# Minibinder design review: acyl carrier protein

The target was an acyl carrier protein from Nevskiaceae.

Target sequence: MSTPTQAEIFEQIKVLLVELFETDPAKITLEAKLYEDLEIDSIDAIDLILKLKDYTGKKVRPEDFKHVRSVNDVVVAVESLFAAVPATPSSPQ

Starting binder sequence: GDDDDDDDDARRRRRRILRKLERLVDLIERQLPDSAGVDLAREVKRIMAGADDDGDLDRLIRLIRRLVEYVEDDDIRELFNEAVDDIADELQ

Here is the predicted structure of the unmutated complex.
């Protein structure tokens, strides 16, 4: 039920980037660009997205990551996955 | 010019593309339903193991597009199709 904070999400993304791509942790900042700064291409991005699907347990859609360029963009996209509620939460029926 | 300048840049590019295809196939296989596309995946891996020129890479891309069709999750299938399209553009 509780949504992780952006800081918690950032730390998880950092772990994944290091595990998947051996990215230098010192280069992983919110402002870092995935392709230009971290050398993460579109296939690497899919690998990451699939791991994030496993991490969040949420449905992943291409449009959720379509405009992602920086690490912060990934954090925001993941935060949105946690906020997505496909079933109506006990609201007025 | 020299006909043997099938040069180090072209070979580097093909090798880079092949590595991308290898990673993509690994990701796709993890998303396939039980035993779906097994014969096709086997053929793709066989061609990858011997891939040497642009024709091999073009054939791999065509077969990988067919392999992606076995992915049941529509959103994940679209992600893979976009990746295949990007790689196909690099090959051209």
């Amino acid at each position: 039920m509780s949504t992780p904070t952006q800081a918690e999400i950032f730390e998880q993304i950092k772990v994944l980037l290091v595990e998947l791509f051996e990215t230098d942790p010192a280069k992983i900042t919110l402002e870092a660009k995935l392709y230009e700064d971290l050398e993460i291409d579109s296939i690497d991005a899919i690998d990451l997205i699939l791991k994030l699907k496993d991490y969040t347990g949420k449905k992943v859609r291409p449009e959720d990551f379509k405009h992602v360029r920086s690490v912060n963009d990934v954090v925001v996209a993941v935060e949105s996955l946690f906020a997505a509620v496909p079933a109506t939460p006990s609201s007025p029926q | 010019g020299d006909d043997d300048d099938d040069d180090d840049d072209a070979r580097r590019r093909r090798r880079r593309i092949l590595r991308k295809l290898e990673r993509l196939v690994d990701l796709i296989e993890r998303q396939l339903p039980d035993s779906a596309g097994v014969d096709l995946a086997r053929e793709v891996k066989r061609i990858m193991a011997g891939a040497d020129d642009d024709g091999d890479l073009d054939r791999l891309i065509r077969l990988i597009r067919r392999l992606v069709e076995y992915v049941e999750d529509d959103d994940i299938r679209e992600l893979f199709n976009e990746a295949v399209d990007d790689i196909a553009d690099e090959l051209q």

All structures and binding outcomes here are computed predictions, not measurements.

## 1. L27V + D75Q

In silico, L27V + D75Q lowered affinity relative to the starting design. Binder L27 had rested against target I46, D47 and L50, whereas the shorter valine only grazed target I43 and I46. Neutral glutamine gave up the salt bridge from binder D75 to target K59 and loosened its packing on target V60, R61 and P62. Either loss could have been responsible, and the starting design remained the current lead.

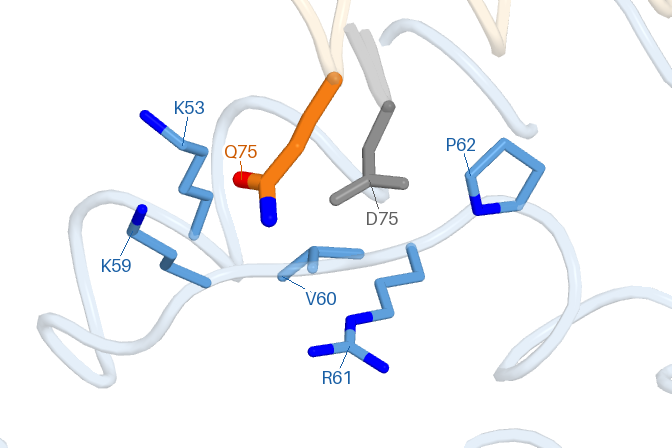
Binder D75Q near target K59, V60, R61 and P62, with the old side chain gray, the new one orange and target residues blue. Throughout, dashed lines are the polar contacts of just the one model drawn; the discussion ignores those that don't recur across predictions.

## 2. A83L + I87F

A83L + I87F, when placed in the current lead, shifted predicted binding unfavorably. Leucine packed against target S42, I43 and I46, where alanine had made little contact, and phenylalanine stayed on target I43. Elsewhere the binder gained contacts with target K53, but its D75 left target R61 and its L79 left target I49. The added bulk may have changed how helix 4 sat.

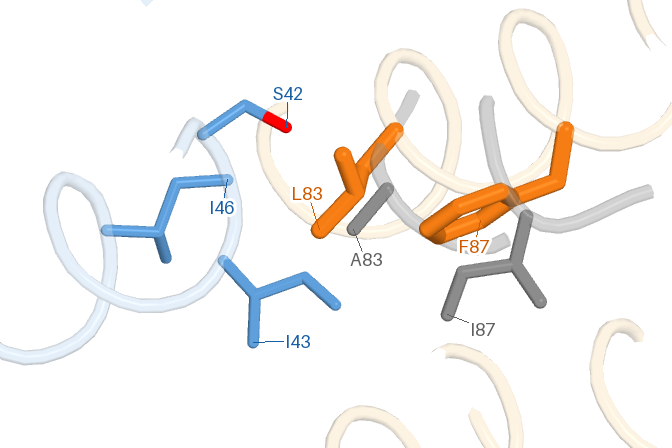
Binder A83L and I87F beside target S42, I43 and I46.

## 3. D26R + A83G

Against the current lead, D26R + A83G likely won on predicted binding and was carried forward. Binder position 26, in helix 1, had no lasting target contact either way, and G83 skimmed target I43 and I46 as alanine had. Binder I76 picked up target K53, while binder L79 lost target P62. These contacts did not explain the gain, though removing negative charge might suit an acidic target.

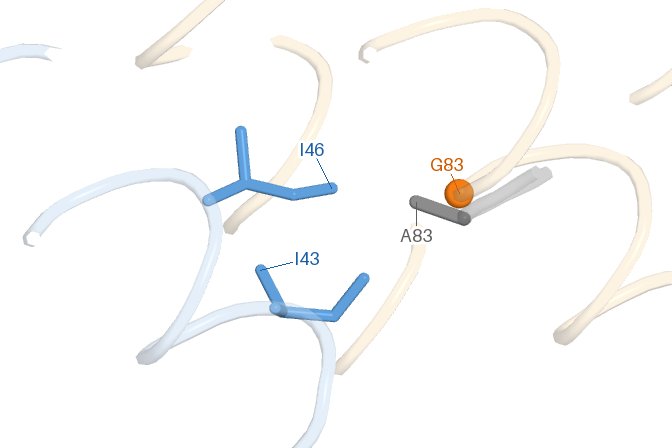
Binder A83G beside target I43 and I46.

## 4. R30G + L79F

In silico, R30G + L79F raised affinity, and this candidate became the current lead. Binder L79 had packed on target I46 and I49; phenylalanine kept I49 and reached the target's V60, R61 and P62. Glycine removed a salt bridge to target D47, but also a nearby like charge, facing target K51. Broader ring packing, relieved repulsion or both may have helped, although binder I76 lost target K53.

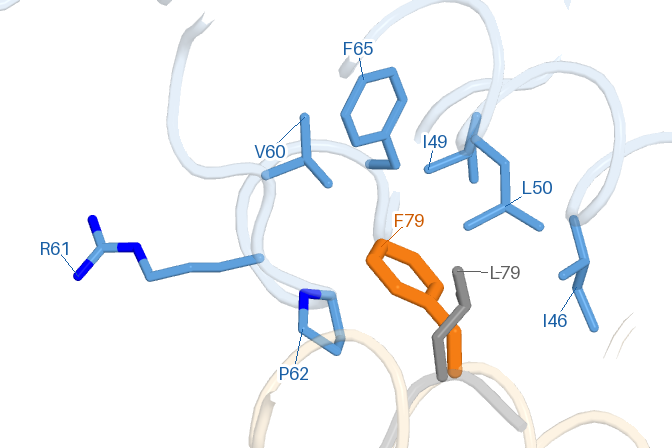
Binder L79F among target I46, I49, V60, R61 and P62.

## 5. R23Q + L24A + L27P + F79L

R23Q + L24A + L27P + F79L, when placed in the current lead, shifted predicted binding sharply for the worse. No reliable bound arrangement emerged. In the lead, binder R23 had formed salt bridges with target D41 and D44, while binder L24 and L27 covered target I43, I46 and D47. Stripping these side chains, shrinking F79 and putting a proline into helix 1 plausibly undermined both interface and fold.

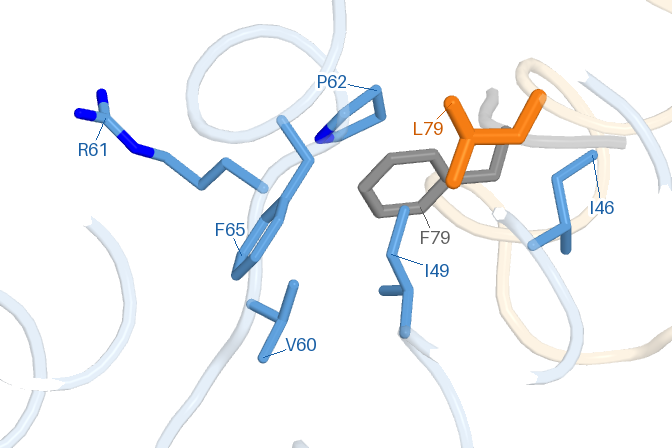
Binder F79L near target I49, V60, R61 and P62.

## 6. K20Q + R23K + I61V + F79L

Against the current lead, K20Q + R23K + I61V + F79L likely lost on predicted binding. Binder Q20 hydrogen-bonded to target D41, which lysine had only brushed. Binder K23 kept the salt bridges to target D41 and D44 but no longer packed on target I43. Binder L79 held target I49 and P62 without V60 and R61, and binder position 61 stayed off the interface. Reduced packing was a plausible cause.

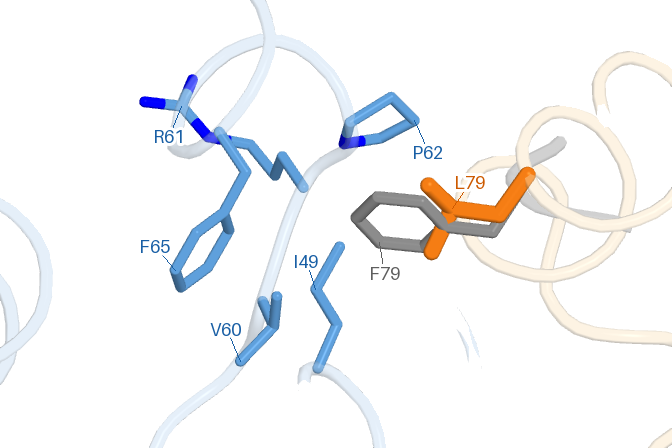
Binder F79L beside target I49, V60, R61 and P62.

## 7. F79L + F80D

In silico, F79L + F80D lowered affinity greatly. Leucine again gave up target V60 and R61. Binder F80 had packed on target I46, which aspartate hardly reached, and binder L24 lost target I43. Because the previous candidate also carried F79L and fell less, suspicion rested on placing a charge against a hydrophobic surface, though no variant tested F80D alone.

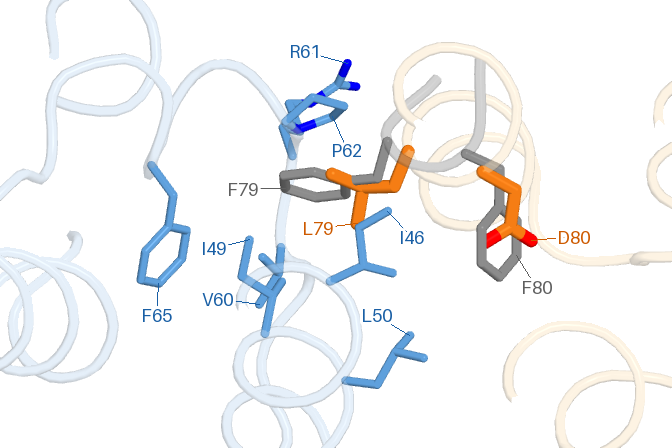
Binder F79L and F80D near target I46, I49, L50 and P62.

## 8. D6G + K20R + I64V + E82L

D6G + K20R + I64V + E82L, when placed in the current lead, shifted predicted binding favorably and was kept. Where binder K20 had made only glancing contact, arginine formed a salt bridge with target D41, hydrogen-bonded to target S42 and packed on target I43. Binder L82 settled onto target P62, a nonpolar ring that glutamate had scarcely met. Binder positions 6 and 64 made no steady contact, so K20R and E82L were the likelier contributors, though neither was isolated.

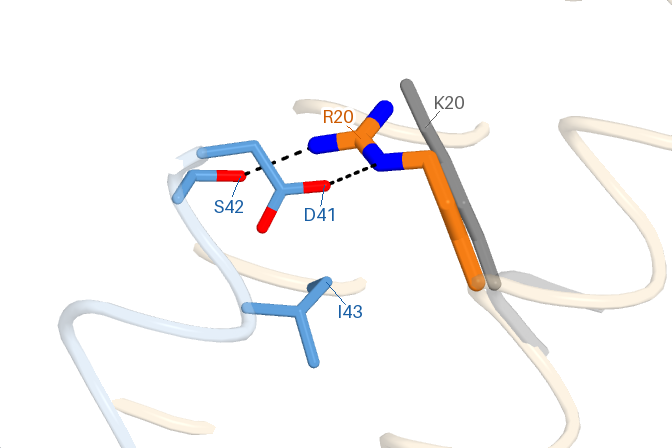
Binder K20R beside target D41, S42 and I43.

## 9. R20K + D75E + E78D + I87V

Against the current lead, R20K + D75E + E78D + I87V likely lost on predicted binding. Lysine lay against target D41 and I43 without arginine's salt bridge or hydrogen bond, and valine largely withdrew from target I43. Binder E75 moved from target R61 and P62 to K59, V60 and R61, while binder D78 stayed on target P62. Each mutation preserved charge, suggesting that reach and shape mattered too.

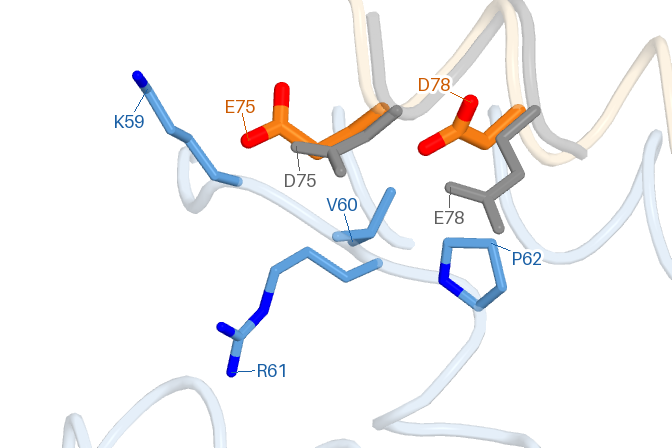
Binder D75E and E78D along target K59, V60, R61 and P62.

## 10. F79W + G83E

In silico, F79W + G83E lowered affinity by a wide margin. Tryptophan added target I46 and F65 while losing V60. Glutamate hydrogen-bonded to target S42 and packed on I43 and I46, which glycine had barely approached. However, binder R20 lost its polar bonds to target D41 and S42, and binder L24 left target I43. As with A83L, filling this space may have displaced more useful contacts.

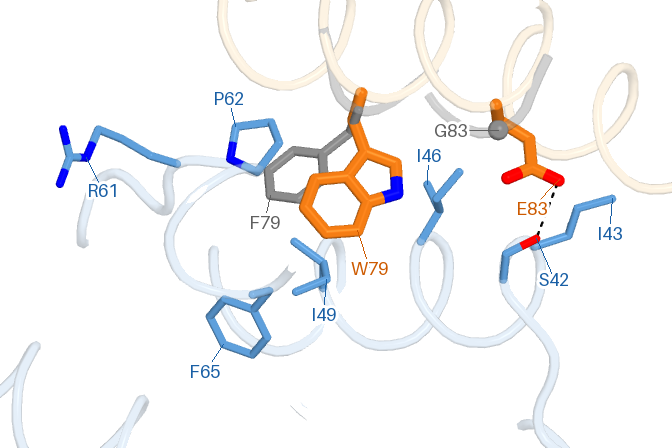
Binder F79W and G83E near target S42, I43, I46, P62 and F65.

## 11. R23N + I87Y

R23N + I87Y, when placed in the current lead, shifted predicted binding strongly in the unfavorable direction. Short, neutral asparagine lost the salt bridges to target D41 and D44 and only grazed I43. Tyrosine packed on target I43 as isoleucine had. Binder R20 also let go of target S42 and I43, and binder F80 of target L50, suggesting that the disruption spread beyond the mutated sites.

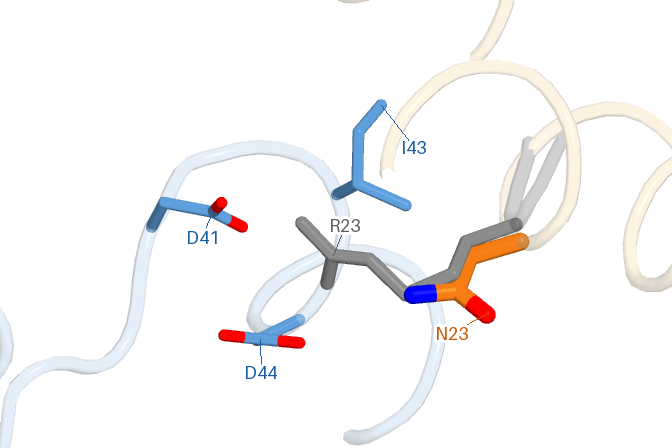
Binder R23N beside target D41, I43 and D44.

## 12. R23M + F80Y

Against the current lead, R23M + F80Y likely lost heavily on predicted binding. Methionine preserved packing on target I43 but could not pair with target D41 and D44. Tyrosine kept phenylalanine's contacts with target I46 and L50, while bringing a hydroxyl to that nonpolar patch. The missing charge was the most visible explanation, but the hydroxyl may also have cost something.

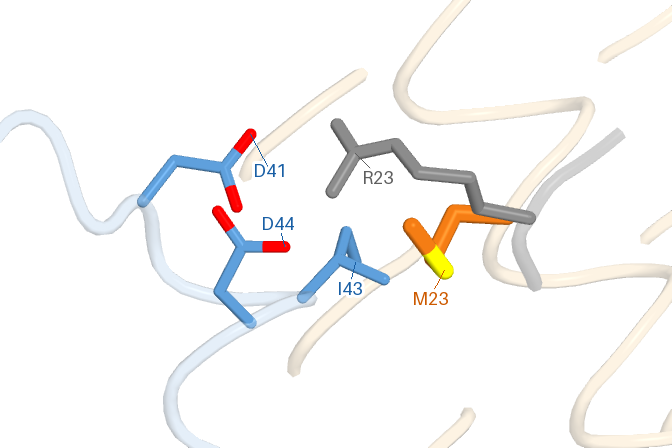
Binder R23M beside target D41, I43 and D44.

## 13. R20Y + I76V

In silico, R20Y + I76V lowered affinity. Tyrosine made only faint contact with target D41 and I43, and arginine's bonds to target D41 and S42 disappeared. Binder V76 still packed on target L50 and K53, so the contacts pointed mainly to position 20.

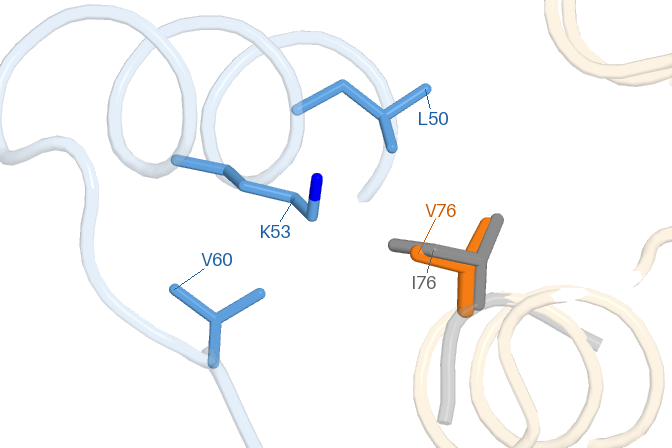
Binder I76V near target L50, K53 and V60.

## 14. F79Y + D86H

F79Y + D86H, when placed in the current lead, shifted predicted binding steeply downward. Tyrosine hydrogen-bonded to the backbone of target R61 but lost V60. Histidine kept aspartate's hydrogen bond to target S42 and also packed on it. Meanwhile, binder R20 lost its bond to that serine, and binder L82 left target P62. These displacements may have outweighed the additions, though they did not clearly explain so large a drop.

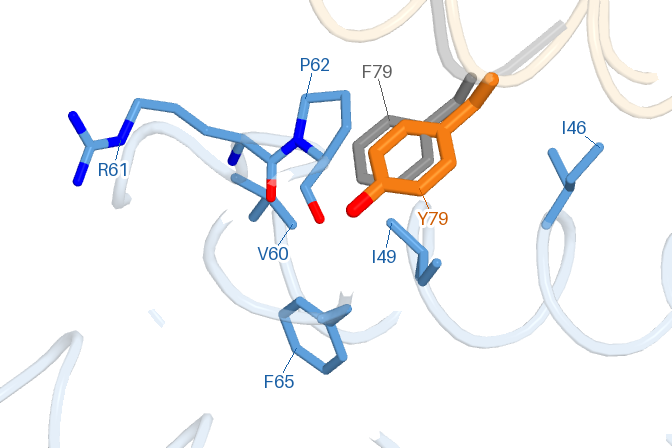
Binder F79Y among target I49, V60, R61 and P62.

## 15. R20Y + I87W

Against the current lead, R20Y + I87W likely lost badly on predicted binding. Tyrosine packed on target I43 but again lacked arginine's polar bonds. Tryptophan made no lasting target contact, giving up isoleucine's hold on I43, and binder D86 lost target S42. The drop exceeded that of R20Y + I76V, suggesting that tryptophan fitted poorly here.

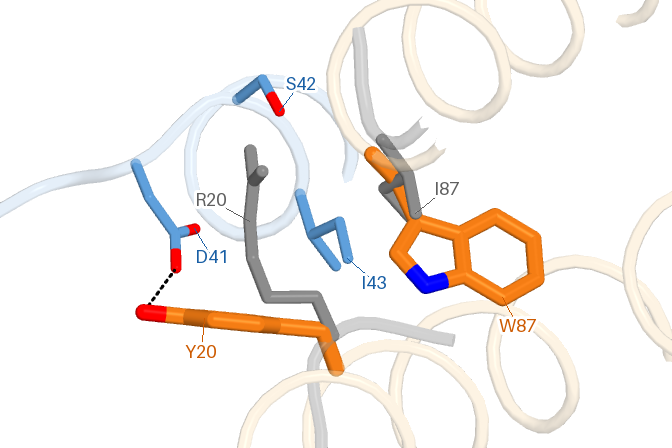
Binder R20Y and I87W near target D41, S42 and I43.

## 16. R23N + I87F

In silico, R23N + I87F lowered affinity. Asparagine again forfeited the salt bridges to target D41 and D44, while phenylalanine stayed on target I43. This candidate differed from R23N + I87Y only by a hydroxyl and fell less, so phenylalanine appeared better tolerated than tyrosine. Binder R20 kept its bond to target S42 this time, which may be why.

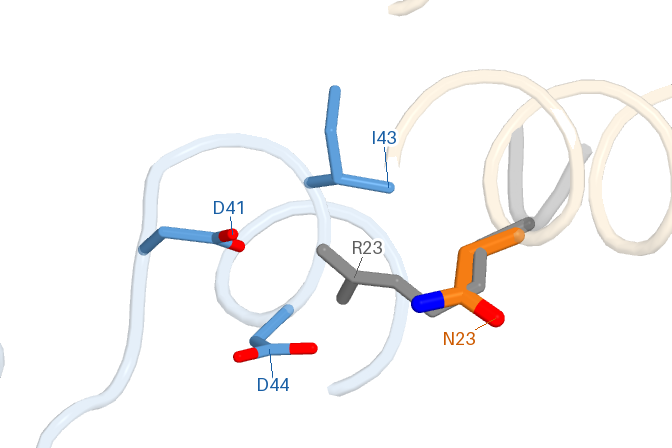
Binder R23N near target D41, I43 and D44.

## 17. I76T + F79L

I76T + F79L, when placed in the current lead, shifted predicted binding unfavorably. Threonine exchanged packing on target L50 and K53 for a hydrogen bond to K53. Leucine gained target I46 but once more lost V60 and R61. A new salt bridge from binder D73 to target K53 apparently did not repay the lost packing.

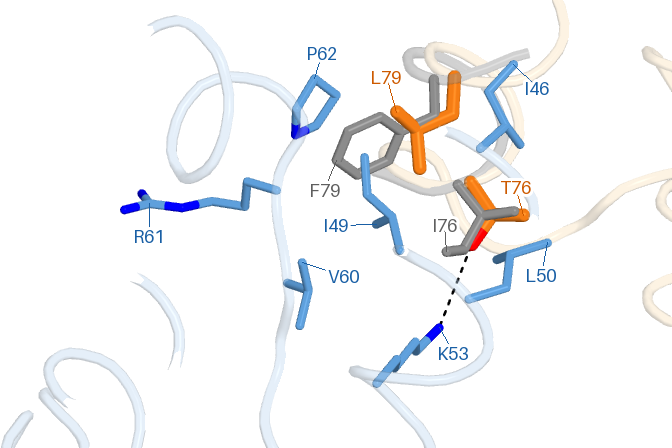
Binder I76T and F79L near target I46, I49, L50, K53 and P62.

## What the predictions favor for this target

Candidate 8 was the best overall, with a confidently modelled interface and far better predicted binding than the start. It carried D6G, K20R, D26R, R30G, I64V, L79F, E82L and A83G.

Final binder sequence: GDDDDGDDDARRRRRRILRRLERLVRLIEGQLPDSAGVDLAREVKRIMAGADDDGDLDRLIRLVRRLVEYVEDDDIREFFNLGVDDIADELQ

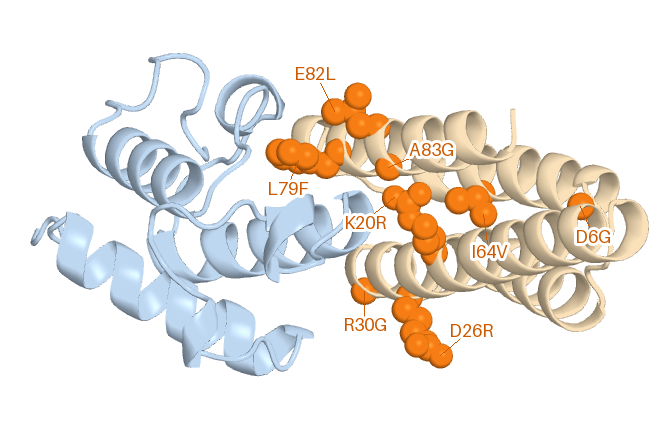
The final complex, with the target pale blue, the binder pale orange and side chains that differ from the start as orange spheres.

Mutations always came in groups, so these preferences are inferences. On binder helix 1, the predictions favored arginine at positions 20 and 23, pairing with target D41 and D44 while lying across target I43. Binder L24, L27, I76, F80 and I87 supplied nonpolar cover for target I43, I46 and L50. On helix 4, phenylalanine at 79 best spanned target I49 and the V60 to P62 stretch, with binder L82 also on P62. Binder D75 and E78 lined that edge, and binder D86 hydrogen-bonded to target S42.

The predictions favored keeping binder position 83 small and avoiding neutral replacements for either arginine, polar side chains at 76 or 80, proline at 27, and tyrosine or tryptophan at 79 or 87. Added contacts often failed to improve predicted binding when established ones were lost in exchange.